User: The target is a thioredoxin-like fold domain-containing protein from the Parcubacteria group, and the binder is a nanobody of 112 residues.

Target sequence: MEEKTSRKINVILVASKGCHNCAEVKEILKEISPDFPELDVKETEVTTPEGRELVLKYGILSSPGVIINDELFSMGGATKNELVKKFEELKKSNSQ

Starting design: EVQLVESGGGLVQAGGSLRLSCVASGIKSTKFIRAWYRQPPGNERDWVATIEGKLTDSADSVKGRFTVSRDNAKNTLYLQMNSLEPEDTATYYCWDDANNIWGQGTLVTVSS

Computed backbone of the complex, before any changes:
Amino acid sequence: MEEKTSRKINVILVASKGCHNCAEVKEILKEISPDFPELDVKETEVTTPEGRELVLKYGILSSPGVIINDELFSMGGATKNELVKKFEELKKSNSQ
Amino acid sequence: EVQLVESGGGLVQAGGSLRLSCVASGIKSTKFIRAWYRQPPGNERDWVATIEGKLTDSADSVKGRFTVSRDNAKNTLYLQMNSLEPEDTATYYCWDDANNIWGQGTLVTVSS
């Protein structure tokens, strides 16, 4: 019964201060969040120790880095359509 | 092999102006995001201003007084600081997003 409740979609946004592409992805995630209650979105600033660790681990060469369920999804930005498509795919995988 | 070197710091009276420079060397041709940070004495390093292509943004505490710009031909990032206040006293660091590297810093001291 409780195993199904762990169908979260973990999103880490690795962002730089003053980065316009970072702000755009934040806005998209905020906008679509009501349609995807499974989302667990965490933001980390790239110059912190935690952010630097993620940059090195995933090879993030351009802000923002978008990490979904421990895989690098994009760097340098993402579109709403790309994000929605990915989240819909992950929802379908969970219902099978 | 990749280096950022800040210069232009010094002692200036409140209300004065300074222009900081950050010369990059050994950097790949891709330079999408660069920024200025500062570390006041005894405090953490704080974000000041960022340039992304032609777009800029800055911290609220310096908005309207500090302007970030760059000269791609000289591979140099600038910070124009006007209407300086004693609270602007800090070591100023240049940062490059693509290489995730810092310069050595340049000290700015603003006296009343």
């Amino acid at each position: 019964m409780e195993e199904k409740t762990s169908r979260k979609i973990n999103v880490i946004l690795v962002a730089s201060k003053g980065c316009h592409n970072c702000a755009e992805v934040k806005e998209i995630l905020k906008e679509i969040s009501p349609d995807f209650p499974e989302l667990d979105v965490k933001e980390t600033e790239v110059t912190t120790p935690e952010g630097r660790e993620l940059v090195l681990k995933y090879g993030i060469l351009s802000s923002p880095g978008v990490i979904i369920n421990d895989e690098l999804f994009s760097m340098g930005g993402a579109t709403k359509n790309e994000l929605v498509k990915k989240f819909e795919e992950l929802k379908k995988s969970n219902s099978q | 092999e990749v280096q950022l070197v800040e210069s232009g710091g010094g002692l200036v009276q409140a209300g004065g102006s300074l222009r900081l420079s950050c010369v990059a060397s050994g950097i790949k041709s891709t330079k999408f995001i660069r920024a200025w940070y500062r570390q006041p004495p005894g405090n953490e390093r704080d974000w000041v201003a960022t340039i992304e292509g032609k777009l800029t943004d800055s911290a609220d505490s310096v908005k309207g007084r500090f302007t970030v710009s760059r000269d791609n031909a000289k591979n140099t990032l600038y910070l124009q600081m006007n209407s300086l206040e004693p609270e602007d006293t800090a070591t100023y660091y240049c940062w490059d997003d693509a290489n995730n590297i810092w310069g050595q810093g340049t000290l700015v001291t603003v006296s009343s």

How does this design sit on the target?

Model: Its CDR2 lies against the target's S16 to C19 loop and the helix that follows, with residues numbered sequentially along each chain and not by an antibody scheme. Binder T50 hydrogen-bonds to the backbone of target K17, and binder E52 to target H20 and N21. Binder L55, D57 and I33 rest against target H20, G18 and C19, respectively.

In CDR3, binder W95 contacts target S16, V46 and T47, binder D97 hydrogen-bonds to target S16 and S63, and the backbone of binder N100 bonds to target R52. From the binder's framework, Y37 hydrogen-bonds to target E45, W47 covers target K17 and G18, and W102 meets target T47. All structures and outcomes here are computed, with no experimental confirmation.

User: Take the best design so far as the reference. Does the binder substitution T50S make predicted binding less effective?

Model: Yes, far less effective. Binder T50 hydrogen-bonds to the backbone of target K17 and lies against G18, whereas the serine variant has no reliable placement. Serine keeps the hydroxyl, so the loss suggests that threonine's methyl group helps to fill the space or orient the bond.

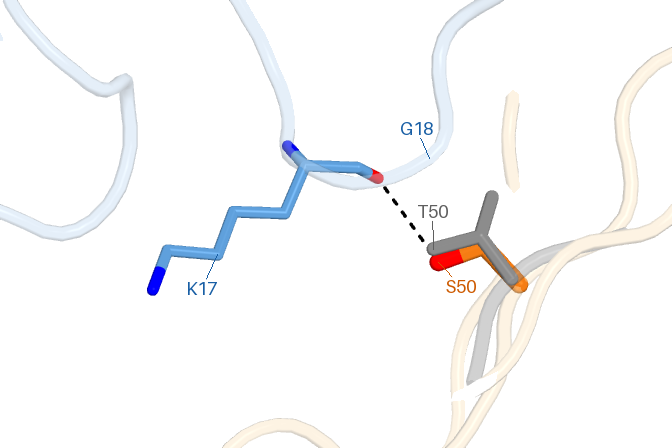
Binder T50S beside target K17 and G18, with the old side chain in gray, the new one in orange and target residues in blue. Throughout, dashed lines are the polar contacts of just the one model drawn; a bond that most other predictions lack is treated as absent in the text.

User: Does E52F strengthen or weaken the modelled complex?

Model: It weakens the modelled complex greatly. Binder E52 contacts target H20 and hydrogen-bonds to its backbone and to N21, at the start of a helix. With phenylalanine the docking becomes uncertain, plausibly because a bulky nonpolar ring cannot supply those bonds.

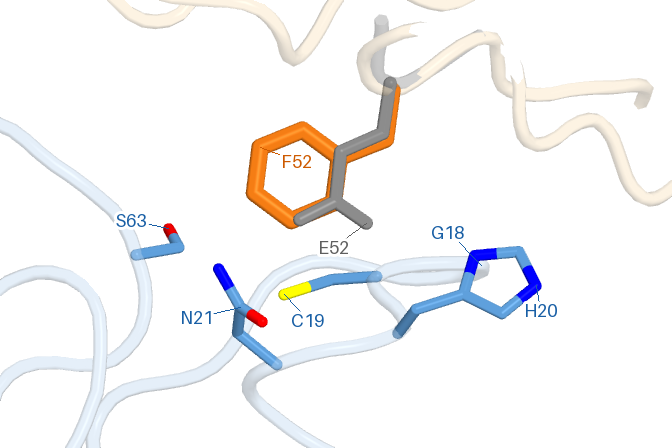
E52F laid onto the earlier design's pose, near target C19, H20 and N21.

User: How does the E52L variant stack up against the reference?

Model: Far behind it in predicted binding. Leucine is closer to glutamate in size, but its side chain has no oxygen to offer target H20 or N21. No dependable pose emerges, which suggests that the ring's bulk is not the only problem.

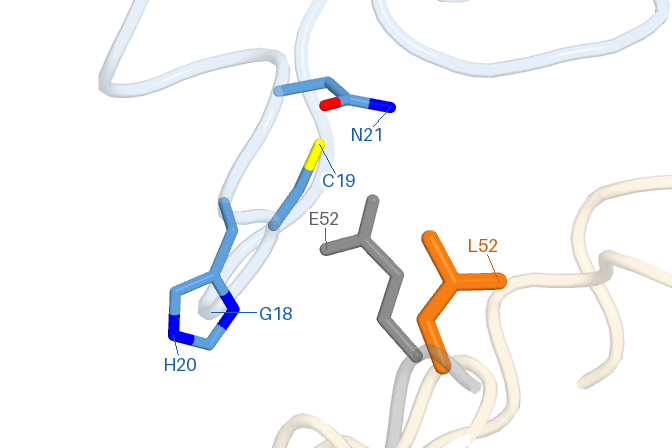
E52L superimposed on the earlier design's pose, with target G18 through N21.

User: Classify D57P as affinity-enhancing, affinity-reducing or neutral.

Model: Strongly affinity-reducing, by prediction. Binder D57 in CDR2 rests on target G18, and the proline variant cannot be placed with confidence. Proline restricts the backbone and removes its amide hydrogen, so it may distort this stretch of the binder.

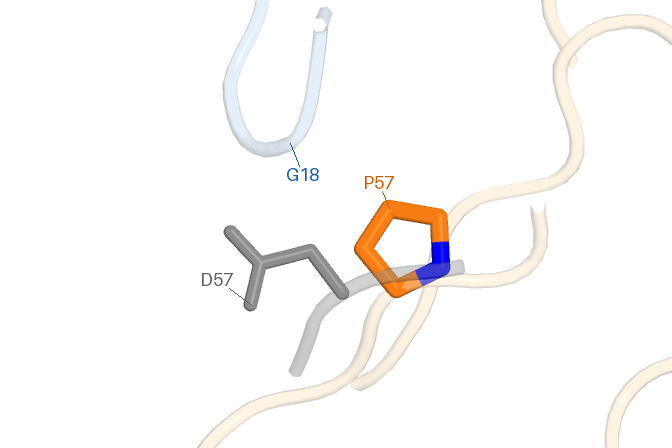
D57P next to target G18.

User: Can the D57N variant out-bind the reference?

Model: Yes, it is predicted to, and it becomes the reference. Binder N57 rests on target G18 as the aspartate does, and binder E52 gains a contact with target C19. Asparagine keeps the shape while dropping the negative charge, which may be easier to accommodate against a glycine that offers no countercharge.

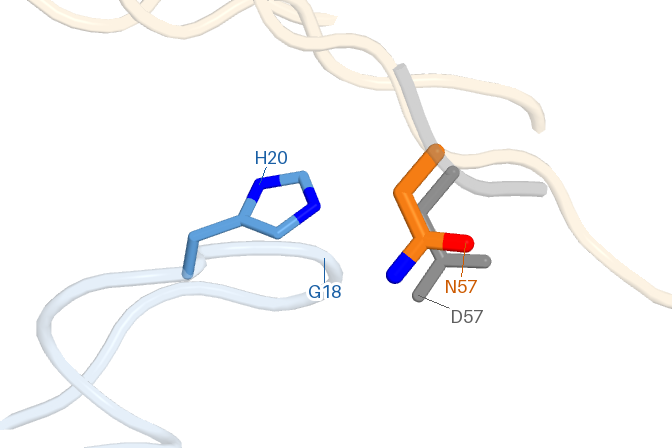
D57N with target G18 and H20.

User: Claim: E52L, added on top of D57N, gives a better binder than the reference. Agree or disagree?

Model: Disagree; predicted binding is far worse. In this reference, binder E52 lies against target C19 and H20 and hydrogen-bonds to both the backbones and side chains of H20 and N21. Leucine cannot reproduce that network, and the variant again lacks a credible pose.

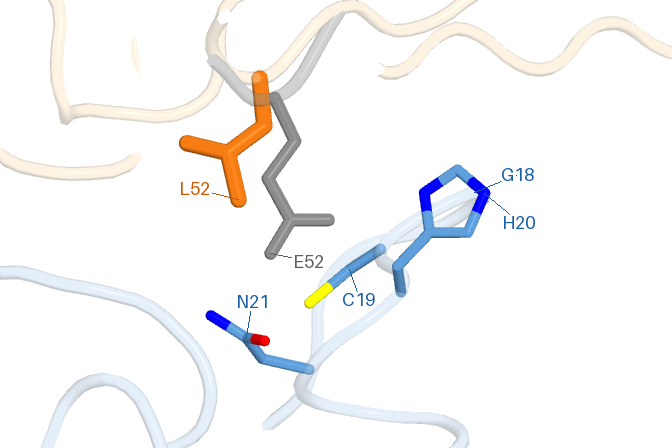
E52L in the D57N background, overlaid on the earlier pose beside target C19, H20 and N21.

User: Does E52D render the binder less effective?

Model: Yes, it is expected to bind less well. Binder D52 keeps the hydrogen bond to the backbone of target H20 but loses the other bonds and the packing against C19 and H20. Aspartate has the same charge on a chain one carbon shorter, so reach appears to matter.

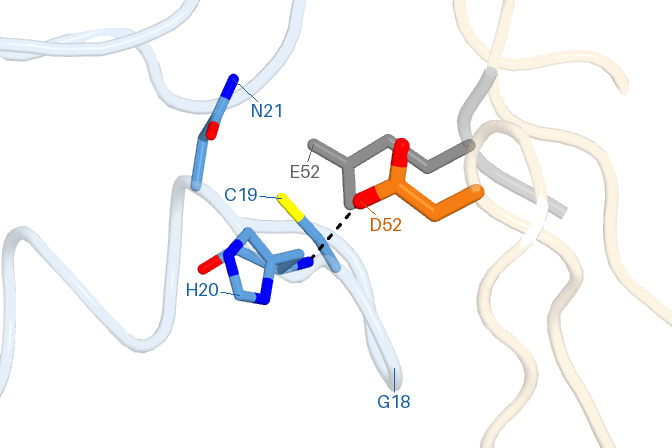
E52D facing target C19, H20 and N21.

User: Is the complex stronger or weaker with E52H?

Model: Much weaker, as computed. The bonds from binder E52 to target H20 and N21 give way to an unresolved binding mode. Histidine can form hydrogen bonds, but its mostly neutral ring is probably a poor substitute for a flexible carboxylate.

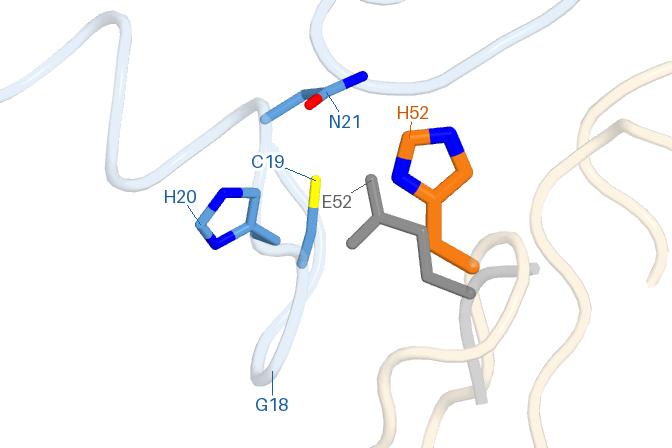
E52H alongside target G18 through N21.

User: Where does the D97G variant stand relative to the reference?

Model: Far behind on predicted binding. Binder D97 in CDR3 bridges two target loops, hydrogen-bonding to S16 and to the side chain and backbone of S63. The glycine variant has no trustworthy pose. Losing the bridge is a likely cause, though a looser CDR3 could contribute too.

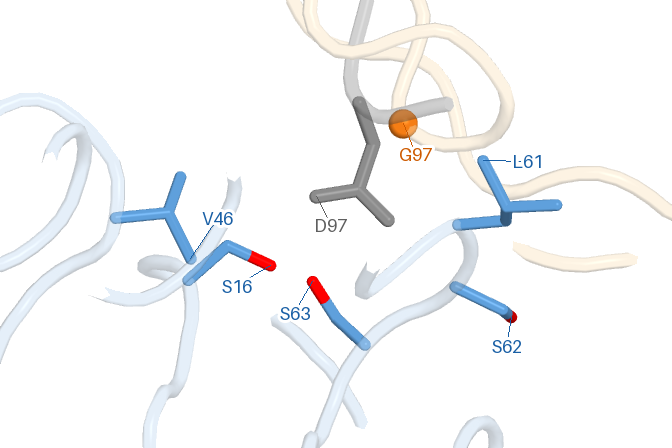
D97G among target S16, V46, L61, S62 and S63.

User: Would you call E52K affinity-enhancing, affinity-reducing or neutral?

Model: Affinity-reducing in the prediction, by a wide margin. Where binder E52 bonds to the backbone of target H20 and N21, lysine yields no convincing arrangement. The first turn of a helix exposes amide hydrogens that generally favor a negative partner, so a positive amine is probably mismatched.

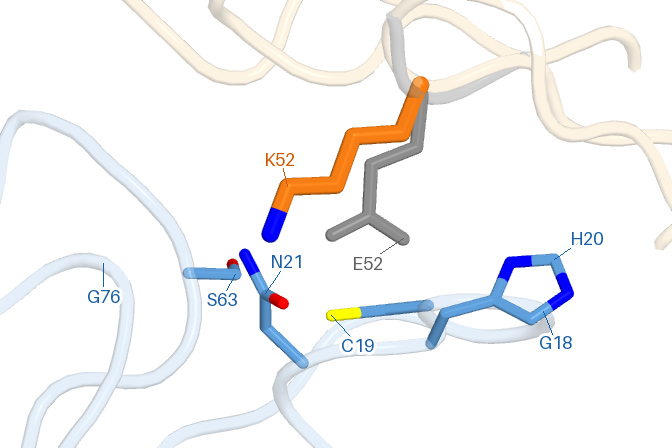
E52K placed on the earlier design's pose, near target H20, N21, S63 and G76.

User: Can T50W bind more tightly than the reference?

Model: No, it is predicted to fall far short. Binder T50 sits close against target K17 and G18, and with tryptophan the binder's position is uncertain. The substitution removes the hydroxyl that bonds to the K17 backbone and adds a ring system likely too large for the space.

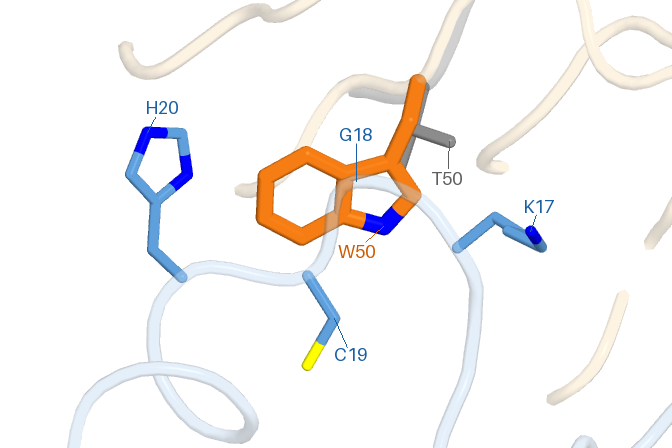
T50W overlaid on the earlier design's pose, with target K17 through H20.

User: Claim: the E52Q variant binds better than the reference. Do you agree?

Model: No; its computed binding is far worse. Glutamine matches the length of binder E52 and could in principle bond to target H20 and N21, yet no reliable pose results. Since the shorter aspartate does less damage, the negative charge seems to count for more than exact length.

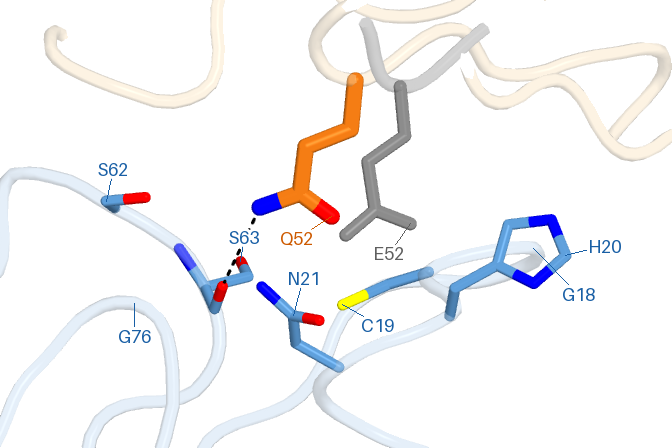
E52Q amid target C19, H20, N21, S62 and S63.

User: Does L55S make the binder less effective against the target?

Model: Yes, much less effective in the prediction. Binder L55 in CDR2 leans on target H20, while the serine variant does not settle into a clear pose. A small polar side chain probably offers too little surface to cover the histidine.

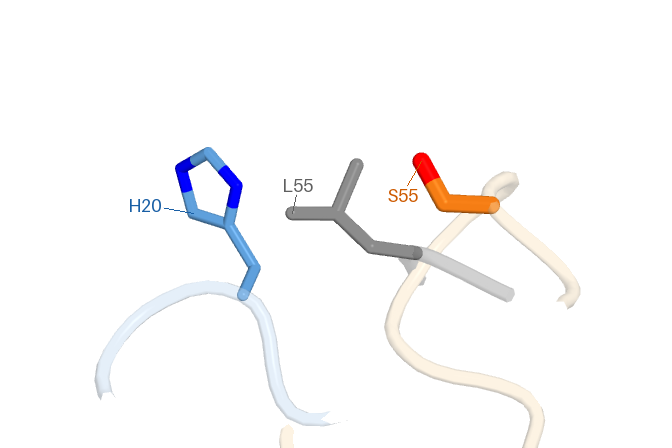
L55S beside target H20.

User: Does T56S strengthen or weaken the complex?

Model: It is predicted to weaken it. Binder residue 56, in CDR2, only grazes target H20 as either threonine or serine. Elsewhere, binder Y37 gains a contact with target T47, and binder W95 loses one with target S16. These shifts do not clearly explain the decline.

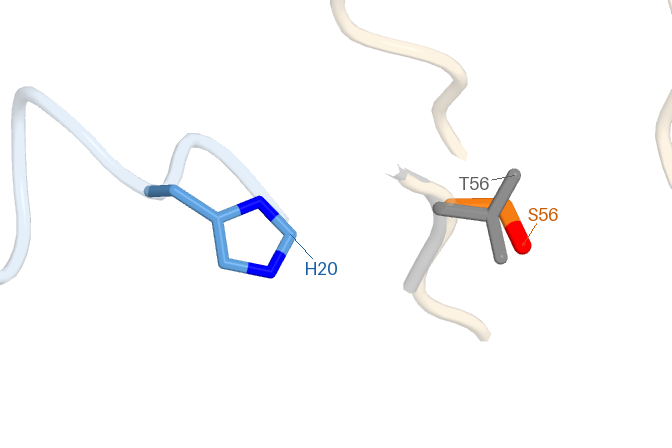
T56S near target H20.

User: How does the L55Y variant compare with the reference?

Model: It comes out ahead in modelled binding, so the reference is now L55Y+D57N. Binder Y55 lies against target H20, just as leucine does. The partner is unchanged, so the reason is uncertain, but a flat aromatic ring may fit a histidine better than a branched chain can.

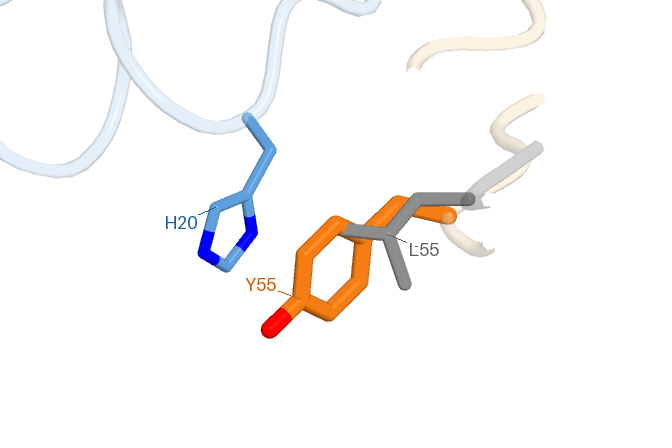
L55Y with target H20.

User: Classify N100A: does it enhance affinity, reduce it or leave it unchanged?

Model: It enhances predicted affinity, making L55Y+D57N+N100A the reference. In the preceding reference, binder N100 in CDR3 only brushes target V46, R52 and V55. A100 makes a backbone hydrogen bond to target R52 and nestles against R52, V55 and L56. Binder Y37 and A98 also pick up target T47 and L61, respectively, while binder W95 loses target S16. A small nonpolar side chain may let CDR3 settle closer to this partly hydrophobic helix face.

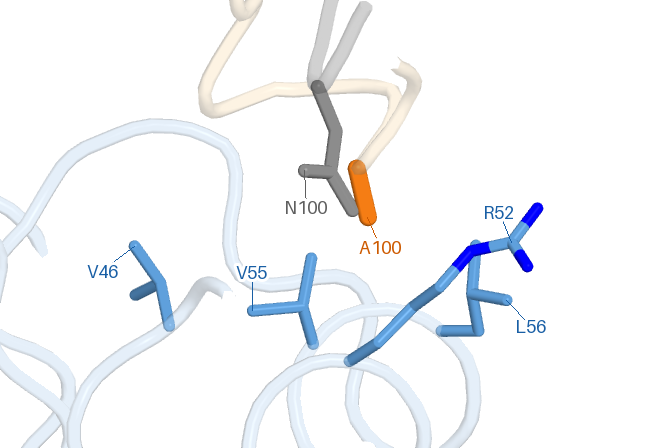
N100A with target V46, R52, V55 and L56.

User: Can the T50V variant out-bind this reference?

Model: No, its predicted binding falls far short. Binder V50 still touches target G18 but loses the hydrogen bond to the K17 backbone. Binder Y55 and N57 gain bonds to the backbone of target G18, and binder E52 loses its contact with target C19. Valine has nearly threonine's shape, which points to the missing hydroxyl as the cause.

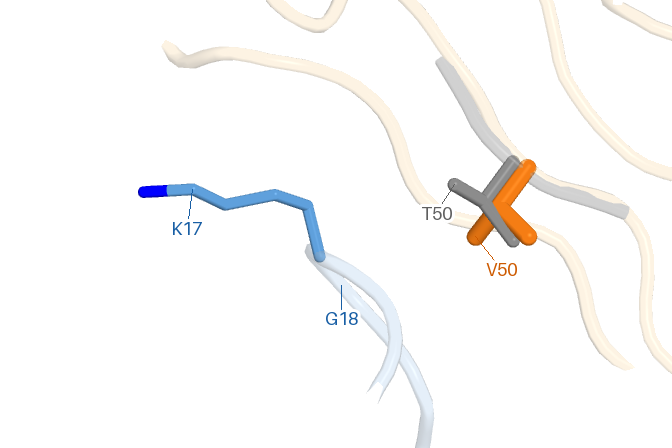
T50V opposite target K17 and G18.

User: Claim: the A100L variant is a better binder than the reference. Agree or disagree?

Model: Disagree; it is expected to bind worse. Binder L100 still contacts target R52, V55 and L56, but its backbone hydrogen bond to R52 is gone. Binder I33 also loses target S63, and binder A98 loses target L61. The larger side chain may hold CDR3 away from the surface.

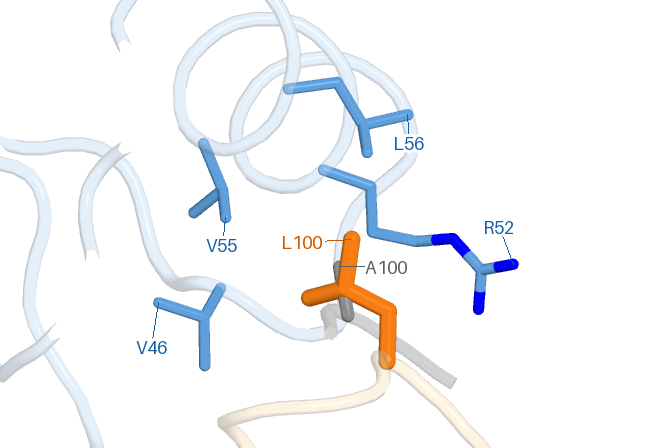
A100L beside target V46, R52, V55 and L56.

User: Does E52L render the L55Y+D57N+N100A binder less effective?

Model: Yes, far less effective as modelled. Here binder E52 lies against target C19, H20 and N21, bonding to the backbone of the latter two and to the N21 side chain. Leucine leaves the docking uncertain, so the gains elsewhere apparently cannot replace these bonds.

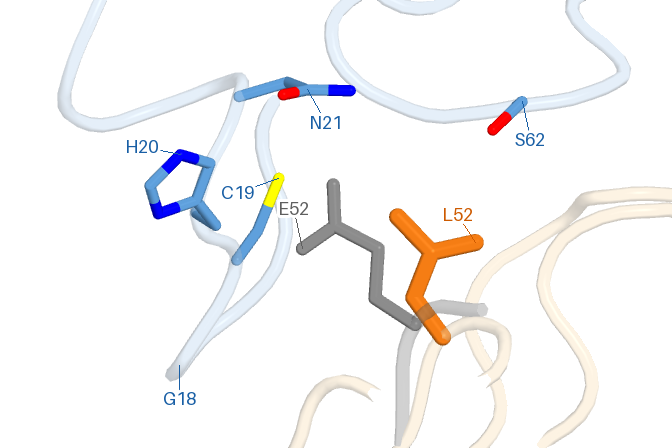
E52L in the L55Y+D57N+N100A background, laid onto the earlier pose near target C19, H20 and N21.

User: Which design is best overall?

Model: L55Y+D57N+N100A, which has a confidently modelled interface and is predicted to bind far better than the starting design.

Final sequence: EVQLVESGGGLVQAGGSLRLSCVASGIKSTKFIRAWYRQPPGNERDWVATIEGKYTNSADSVKGRFTVSRDNAKNTLYLQMNSLEPEDTATYYCWDDANAIWGQGTLVTVSS

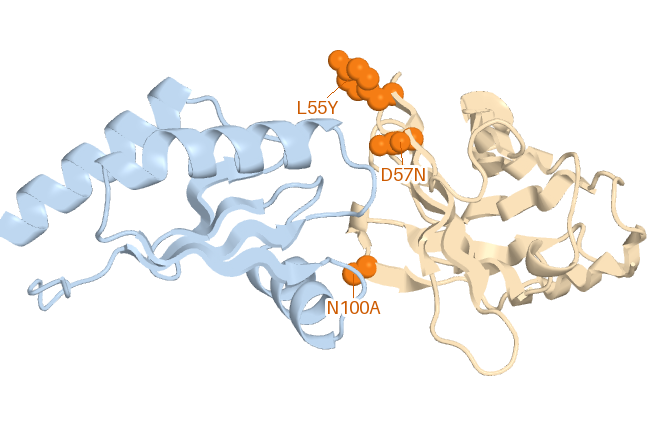
The whole final complex, with the target in pale blue, the binder in pale orange and the substituted side chains Y55, N57 and A100 as orange spheres.

User: What does this target want from a binder?

Model: The predictions favor three polar anchors on the binder. E52 meets the start of the target helix at H20 and N21, apparently needing both its negative charge and its reach. T50 meets the backbone of target K17 and seems to need both hydroxyl and methyl. D97 links target S16 and S63, although glycine is its only comparison.

Around these, the predictions favor an aromatic tyrosine at binder position 55 against target H20, a neutral asparagine at 57 against target G18, and a small alanine at 100 against target R52, V55 and L56. Threonine is preferred to serine at binder position 56. Binder I33, Y37, W47, W95, A98 and W102 complete the interface, but no variant tests them.

The changes to avoid, on these predictions, are replacing any of the three anchors or introducing serine at binder position 55, proline at 57 or the bulk of leucine at 100. At positions 50 and 52, even the closest chemical relatives lower predicted binding.